Scientist: This site on a bacterial DUF3467 domain-containing protein mixes strands bearing hydrophobic side chains with loops rich in lysine and leucine. A binder has to cover the greasy parts while satisfying the backbone and charged groups among them.

The target sequence is: MIKRKKPKMDDNKKQQIKIEIDESIGQGEYVNFVVVTHSPAEFIMDFVRILPGLKKSKVKSRIIISPIHAKTFLLALKDNIDKYEKKFGEIKVLKNNLKPNINLSDKDILPN

The starting minibinder, 87 residues long, is: NSITIFIMQDSDGMIYIYIRIPYGDNDYTVLPSLYDEKELSDEELKELGIDLAKFVLDLYGIPFDDDDDDDDGFDVKVNFVDESDLQ

Computed backbone of the complex, before any changes:
Amino acid sequence: MIKRKKPKMDDNKKQQIKIEIDESIGQGEYVNFVVVTHSPAEFIMDFVRILPGLKKSKVKSRIIISPIHAKTFLLALKDNIDKYEKKFGEIKVLKNNLKPNINLSDKDILPN
Amino acid sequence: NSITIFIMQDSDGMIYIYIRIPYGDNDYTVLPSLYDEKELSDEELKELGIDLAKFVLDLYGIPFDDDDDDDDGFDVKVNFVDESDLQ
Repeated sequence: MIKRKKPKMDDNKKQQIKIEIDESIGQGEYVNFVVVTHSPAEFIMDFVRILPGLKKSKVKSRIIISPIHAKTFLLALKDNIDKYEKKFGEIKVLKNNLKPNINLSDKDILPN
Repeated sequence: NSITIFIMQDSDGMIYIYIRIPYGDNDYTVLPSLYDEKELSDEELKELGIDLAKFVLDLYGIPFDDDDDDDDGFDVKVNFVDESDLQ
């Protein structure tokens, strides 16, 4: 008695990268404060939610990326911000070229 | 080793803060945007900026004000800005 396996079928399954997100991550984290620093090898972004009085403020996420990926992240974010602003209006932030004010008291002006 | 803080609150209650903390060969840059419906005084805004800077120093283990109060290793300059400094 001859038992045949099913005929040859197309085994050429397309290779695809599966990208999934865990439910705990998919809810996201609200943040309103970020600290950015770097070393020669990496950038570190610490995302924080500041609460009134600072009593319960904690780092919600620390992201460590290479300098190249930090730069590509910056460019992608900039593009998305530009699109957002065209649709919803300008986002106002402090200028990144601010200079410290010169604070003089009356006594600092007078010579001895 | 000078910490620089730029801070303002607009008439809608939005608080704009920029903090730069130099340490060694690196800088730590902080760009928060906060809100308080209460109109904060200049002293309250200054205290907020300093508290946020201290939070960052503590987060990264950067020393400030040793037990010896004579050590002035960190100088903090708070700069009040206005809406012309927004972009």

How do the two meet?

Colleague: The binder's third strand and its helix lie against the target's strands, around target Phe33 and Val35, while its C-terminal tail follows the loop around target Leu94. Every verdict on binding comes from assessing interfaces in predicted structures, so both structures and outcomes are computed rather than measured. Each variant swaps binder residues in the best design so far, the template, and is compared with it.

Scientist: What does Ser33Asn/Tyr60Trp/Asp85Ser/Leu86Trp do?

Colleague: It underperforms in silico. In the template, the helix's Tyr60 rests on target Val35 and hydrogen-bonds to target Asp46. In the tail, Asp85 pairs its backbone with target Lys95, and Leu86 lies along target Lys92, Val93 and Leu94. The tryptophans may be too bulky, but the variant has no reliable modelled placement to confirm that.

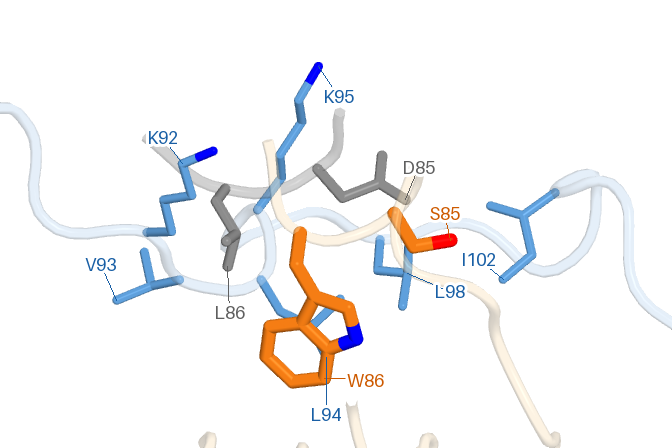
Leu86Trp and Asp85Ser near target Lys92, Leu94 and Lys95, with old side chains gray, new ones orange and target residues blue. In every panel, a dashed line is a polar contact in that particular model; the text counts only contacts that most of the models share.

Scientist: And Tyr28Asn/Asp51Glu/Asn79Thr/Gln87Phe?

Colleague: Predicted affinity is lower. Tyr28, on the binder's third strand, normally covers target Val35 and Thr37, while Asn79, on the fourth, hydrogen-bonds to the backbone of target Asn101. A small polar residue at position 28 would plausibly cover less surface, though the new arrangement is uncertain and any of the swaps could contribute.

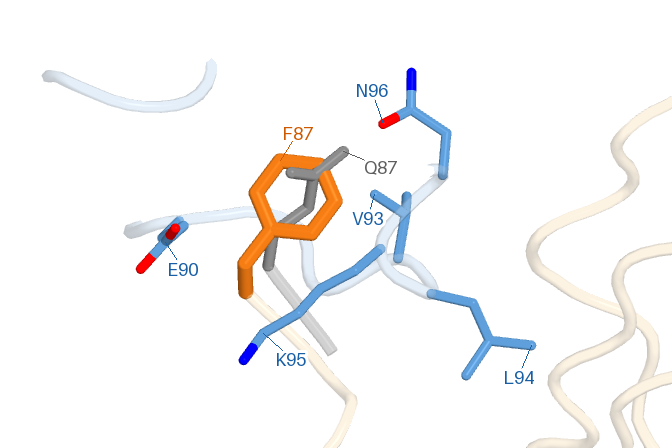
Gln87Phe beside target Glu90, Val93 and Lys95.

Scientist: What about Val56Trp alone, in the helix?

Colleague: That swap is predicted to be harmful. The valine sits against target Phe33 and Val35, and with tryptophan no dependable complex emerges. I infer that the large ring does not fit where the helix meets these side chains.

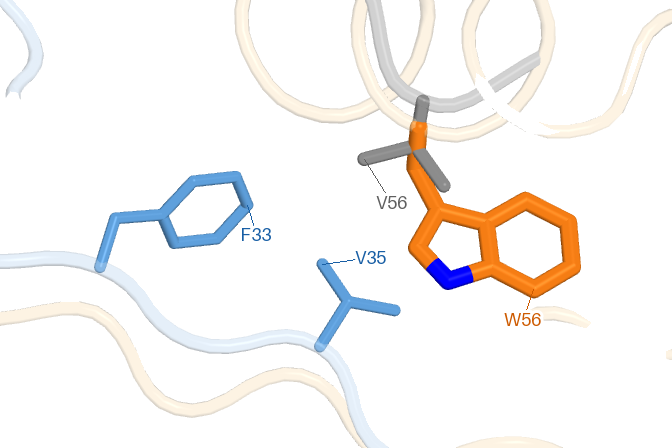
Val56Trp with target Phe33 and Val35.

Scientist: How does Phe6Leu/Val30Thr/Leu52Arg/Gln87Leu fare?

Colleague: It is expected to reduce affinity. Binder Val30 and Leu52 both touch target Phe33 in the template, and binder Phe6 lies across target Leu98, Lys99 and Pro100. Bringing a hydroxyl and a charge to an aromatic patch could be costly, but the variant's contacts cannot be trusted, and no swap is isolated.

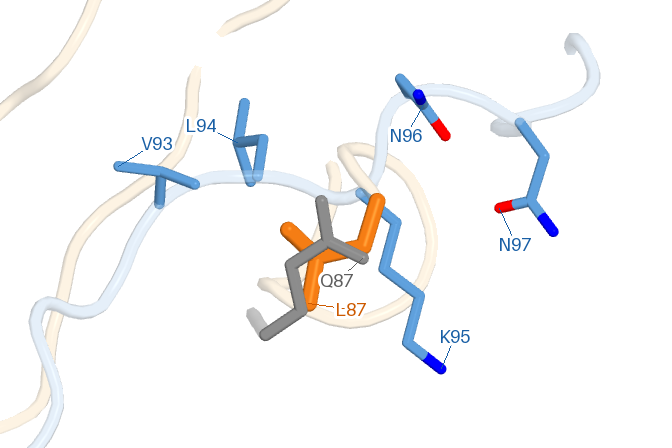
Gln87Leu near target Val93 and Lys95, with the variant laid onto the earlier design's pose.

Scientist: What happens with Val56Pro?

Colleague: Predicted affinity drops. The valine's contacts with target Phe33 and Val35 give way to a poorly defined complex. Proline lacks the amide hydrogen that a helix uses for backbone bonding, so it may distort this packing surface. The starting design remains the template.

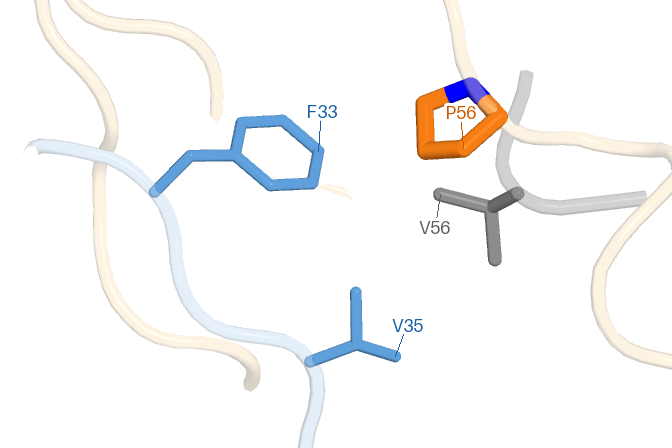
Val56Pro by target Phe33 and Val35, with the variant superimposed on the earlier design's pose.

Scientist: And Pro22Val, in the second strand?

Colleague: It outperforms in silico and becomes the template. Neither residue keeps a consistent contact with the target, so the interface does not explain the gain. Valine generally suits strands better than proline does, and may support the binder's own fold.

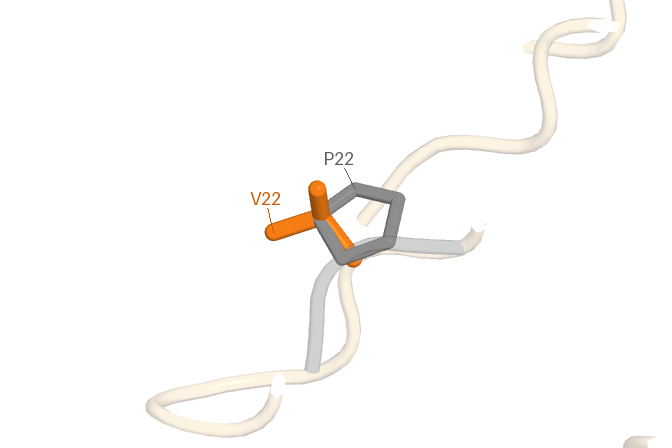
Pro22Val, with no target residue close enough to draw.

Scientist: What does Leu31Ala do in the third strand?

Colleague: Predicted affinity is higher, and the swap is carried forward. Leucine and alanine both only graze target Val34. Elsewhere, binder Val30 gains packing with target Val34 and binder Gln87 with target Val93, while some contact with target Ile50 and Leu94 is lost. The smaller side chain perhaps lets the strand settle differently.

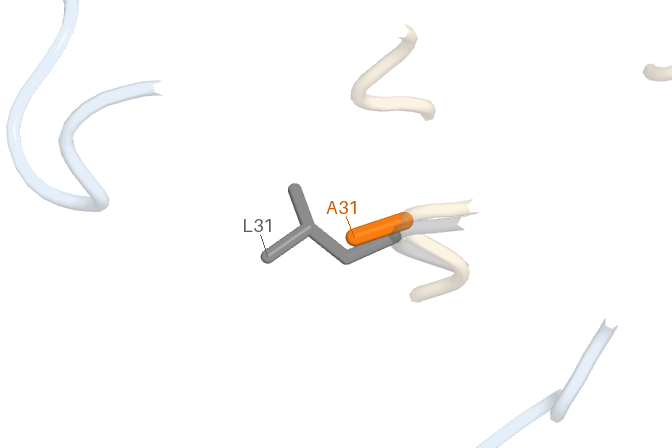
Leu31Ala, with no target residue near enough to appear.

Scientist: How about Phe55Tyr/Val56Ala/Leu59Tyr/Val81Ile?

Colleague: It underperforms badly in silico. Three swaps alter the helix's hydrophobic face, where Phe55 meets target Phe33, Val48, Ile50 and Ser57, binder Val56 meets target Phe33 and Val35, and binder Leu59 meets target Val59. Enlarging two side chains while shrinking another probably spoils the fit, although there is no credible new complex to inspect.

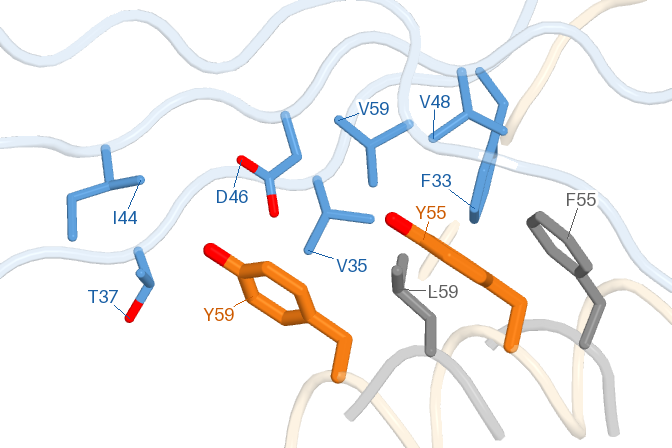
Phe55Tyr and Leu59Tyr among target Phe33, Asp46, Val48 and Val59.

Scientist: What comes of Met8Leu/Val81Leu/Asp85Tyr/Gln87Asn?

Colleague: This set is expected to enhance affinity and becomes the template. In the tail, Asn87 keeps the backbone pairing with target Val93, adds a hydrogen bond to that backbone and touches target Glu90. Binder Tyr85 preserves the pairing with target Lys95, and Leu8, in the binder's first strand, covers target Leu94 as methionine did. Binder Tyr16 and Tyr18 gain contacts with target Val93 and Leu98, respectively. A closer fit along this loop may explain the gain, which belongs to the swaps jointly.

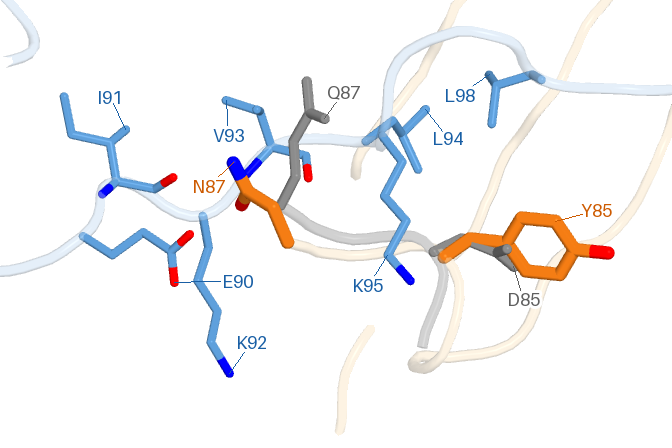
Gln87Asn and Asp85Tyr alongside target Glu90, Val93, Lys95 and Leu98.

Scientist: And Phe6Tyr/Tyr18His/Tyr60Phe/Leu86Lys?

Colleague: Predicted affinity is much lower. Binder positions 6 and 18 keep their partners. Binder Phe60 still covers target Val35 but has no hydroxyl to bond with target Asp46, and binder Lys86 leaves target Val93 and Leu94 for target Lys92. Either loss could matter, as could the missing backbone hydrogen bond from binder Asp27 to target Thr37.

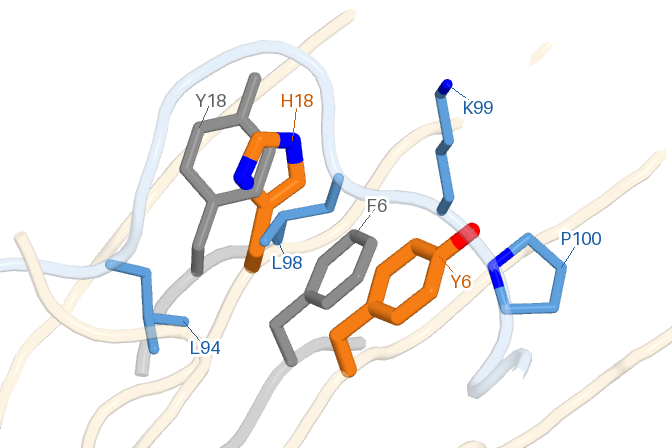
Phe6Tyr and Tyr18His near target Leu94, Leu98, Lys99 and Pro100.

Scientist: What about Tyr60Arg by itself?

Colleague: It is predicted to be very harmful. Arginine forms a salt bridge with target Asp46, but gives up tyrosine's packing on target Val35 and approaches the like charge of target Arg62. The binder's third strand also loses hydrogen bonds to target Val36 and Thr37. Pairing the charges apparently cannot make up for the ring.

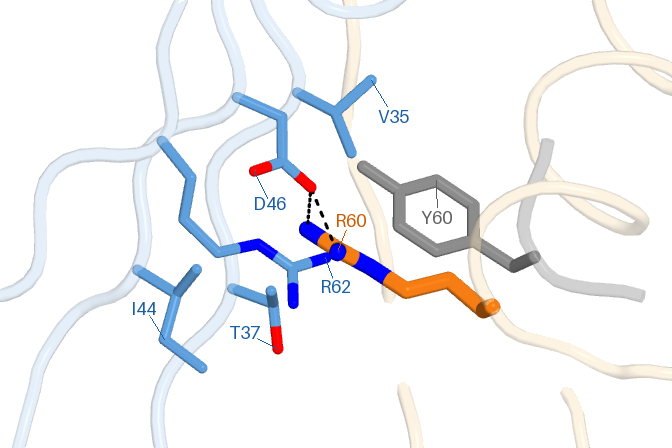
Tyr60Arg with target Val35, Thr37, Asp46 and Arg62.

Scientist: How does Ile17Val, in the second strand, compare?

Colleague: It is predicted to be harmless, with about the same affinity, and the template keeps isoleucine. Both side chains merely brush target Leu94, so removing a methyl group seems to change little.

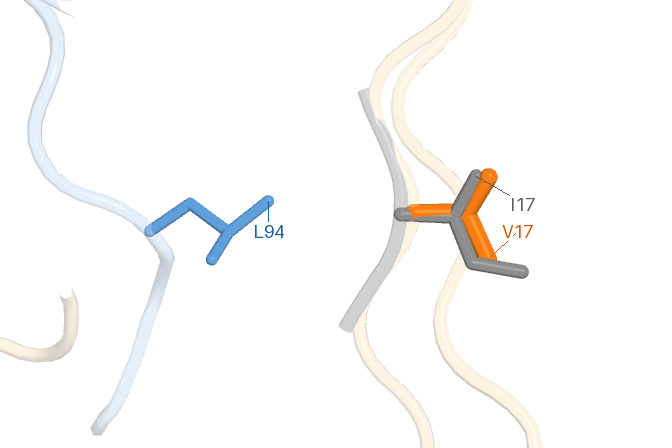
Ile17Val near target Leu94.

Scientist: And Tyr60Lys?

Colleague: Expected affinity falls sharply. Lysine touches and hydrogen-bonds to target Thr37, abandoning target Val35 and Asp46. As with arginine, binder Tyr28 comes off target Val35 and binder Asp27 loses its bond to target Thr37. This suggests that the tyrosine also helps seat the binder's third strand.

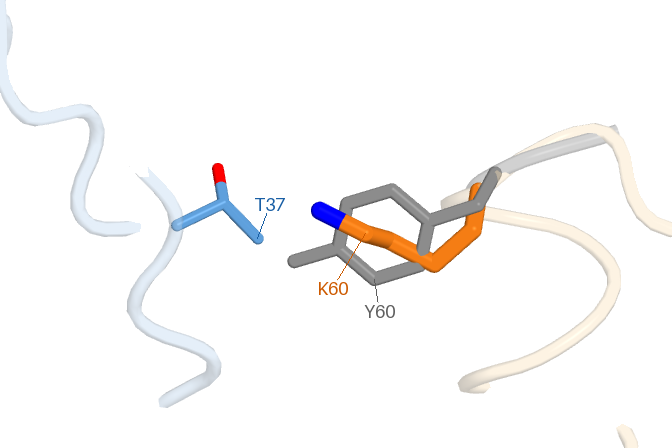
Tyr60Lys beside target Thr37, with the old binder laid onto the new pose.

Scientist: What does Tyr28Glu/Asp51Glu/Phe55Leu/Leu86Glu give?

Colleague: It underperforms by a wide margin in silico. Glutamates replace side chains that cover target Val35 and Thr37 on the strand and target Val93 and Leu94 on the loop, and the helix loses a ring against target Phe33 and Val48. Burying acids on largely nonpolar surfaces is a likely cost, but the prediction leaves the variant's position unresolved.

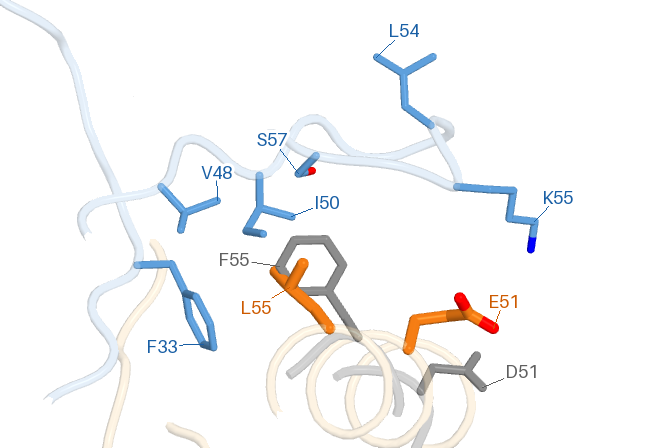
Phe55Leu and Asp51Glu near target Phe33, Val48, Leu54 and Lys55.

Scientist: What about Thr29Ser/Pro32Gly/Asp70Asn?

Colleague: Together they are predicted to be helpful, and all enter the template. Binder Ser29 retains the backbone pairing with target Val36. Binder Gly32 gives up proline's packing on target Phe33, but its neighbours Ala31 and Ser33 now pair their backbones with target Val34 and Asn32, respectively. Removing proline may free the third strand to align further along the target, though no variant tests that alone. Binder position 70, in a loop, has no lasting target contact either way.

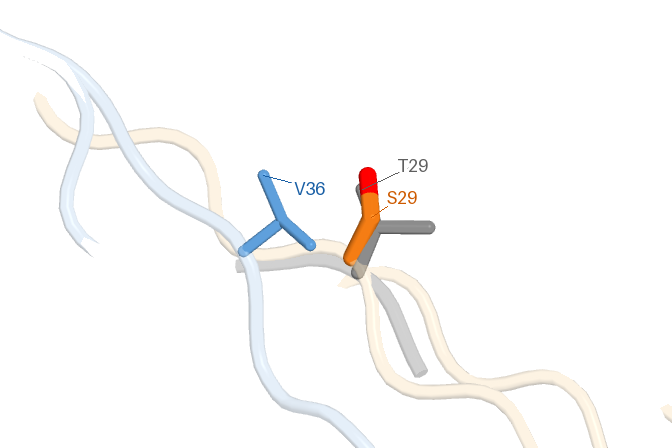
Thr29Ser next to target Val36.

Scientist: And Asp10Ala/Tyr28Glu/Val56Leu?

Colleague: The combination is expected to reduce affinity greatly. Binder Ala10, in the first strand, cannot keep aspartate's salt bridge with target Lys92, and binder Glu28 loses tyrosine's hold on target Val35 and Thr37. Binder Leu56 still reaches target Val35. The first two swaps look more costly, but their shares cannot be separated.

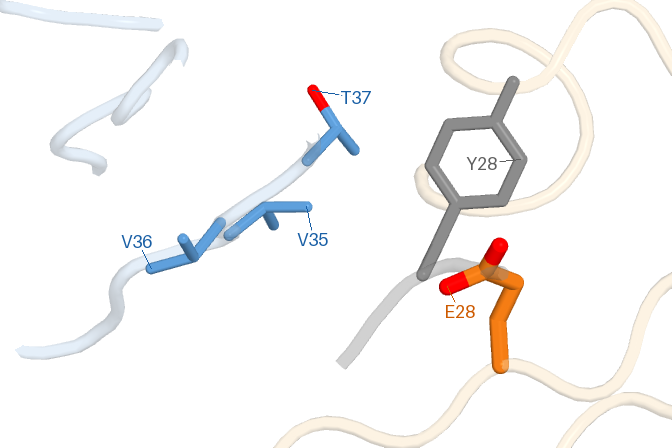
Tyr28Glu with target Val35, Val36 and Thr37.

Scientist: How does Leu8Val/Asp12Met/Tyr28Asp do?

Colleague: Its predicted affinity is far lower, so the template stands. Binder Leu8 normally covers target Leu94, binder Asp12 only skims target Lys92, and binder Tyr28 lies over target Val35 and Thr37. No convincing complex is predicted after the swaps. Losing that ring is again a suspect, alongside the shorter reach of valine.

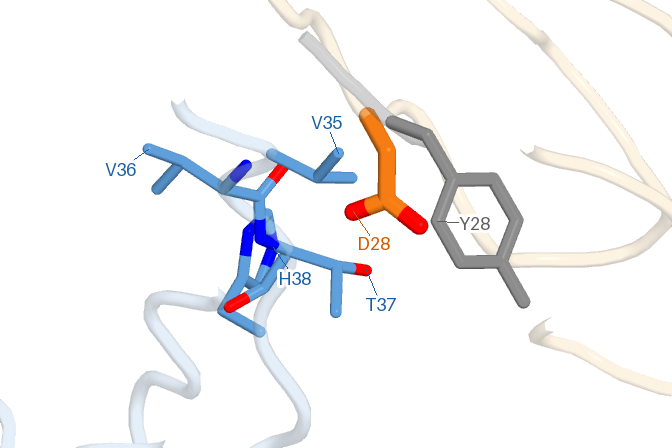
Tyr28Asp near target Val35 and Thr37, with the variant overlaid on the earlier design's pose.

Scientist: Which design comes out best overall?

Colleague: The one combining Pro22Val, Leu31Ala, Met8Leu/Val81Leu/Asp85Tyr/Gln87Asn and Thr29Ser/Pro32Gly/Asp70Asn. It far outperforms the start in silico, and its interface is predicted with confidence.

Its sequence is: NSITIFILQDSDGMIYIYIRIVYGDNDYSVAGSLYDEKELSDEELKELGIDLAKFVLDLYGIPFDDDDDNDDGFDVKVNFLDESYLN

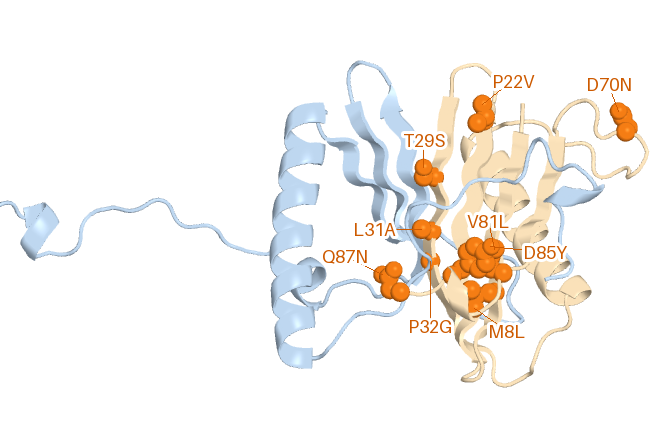
The whole final complex, with the target pale blue, the binder pale orange and side chains that differ from the start as orange spheres.

Scientist: So what does this target want from a binder?

Colleague: The predictions favor backbone pairing flanked by hydrophobic cover. Binder positions 29, 31 and 33 pair with target Val36, Val34 and Asn32, with small residues at binder positions 31 and 32. On the helix, they favor Leu52, Phe55, a compact Val56 and Leu59, plus Tyr60, whose ring covers target Val35 while its hydroxyl reaches target Asp46. Binder Tyr28 also appears valuable, although it is never changed alone.

Along the target's loop, they favor backbone bonds from binder positions 85 and 87, nonpolar residues at 6, 8, 81 and 86 around target Leu94 and Leu98, and possibly an acid at binder position 10 facing target Lys92. They disfavor tryptophan or proline at binder position 56 and positive charge at 60. The combined swaps also suggest avoiding charged or small polar residues at binder position 28, and charges at 52 and 86.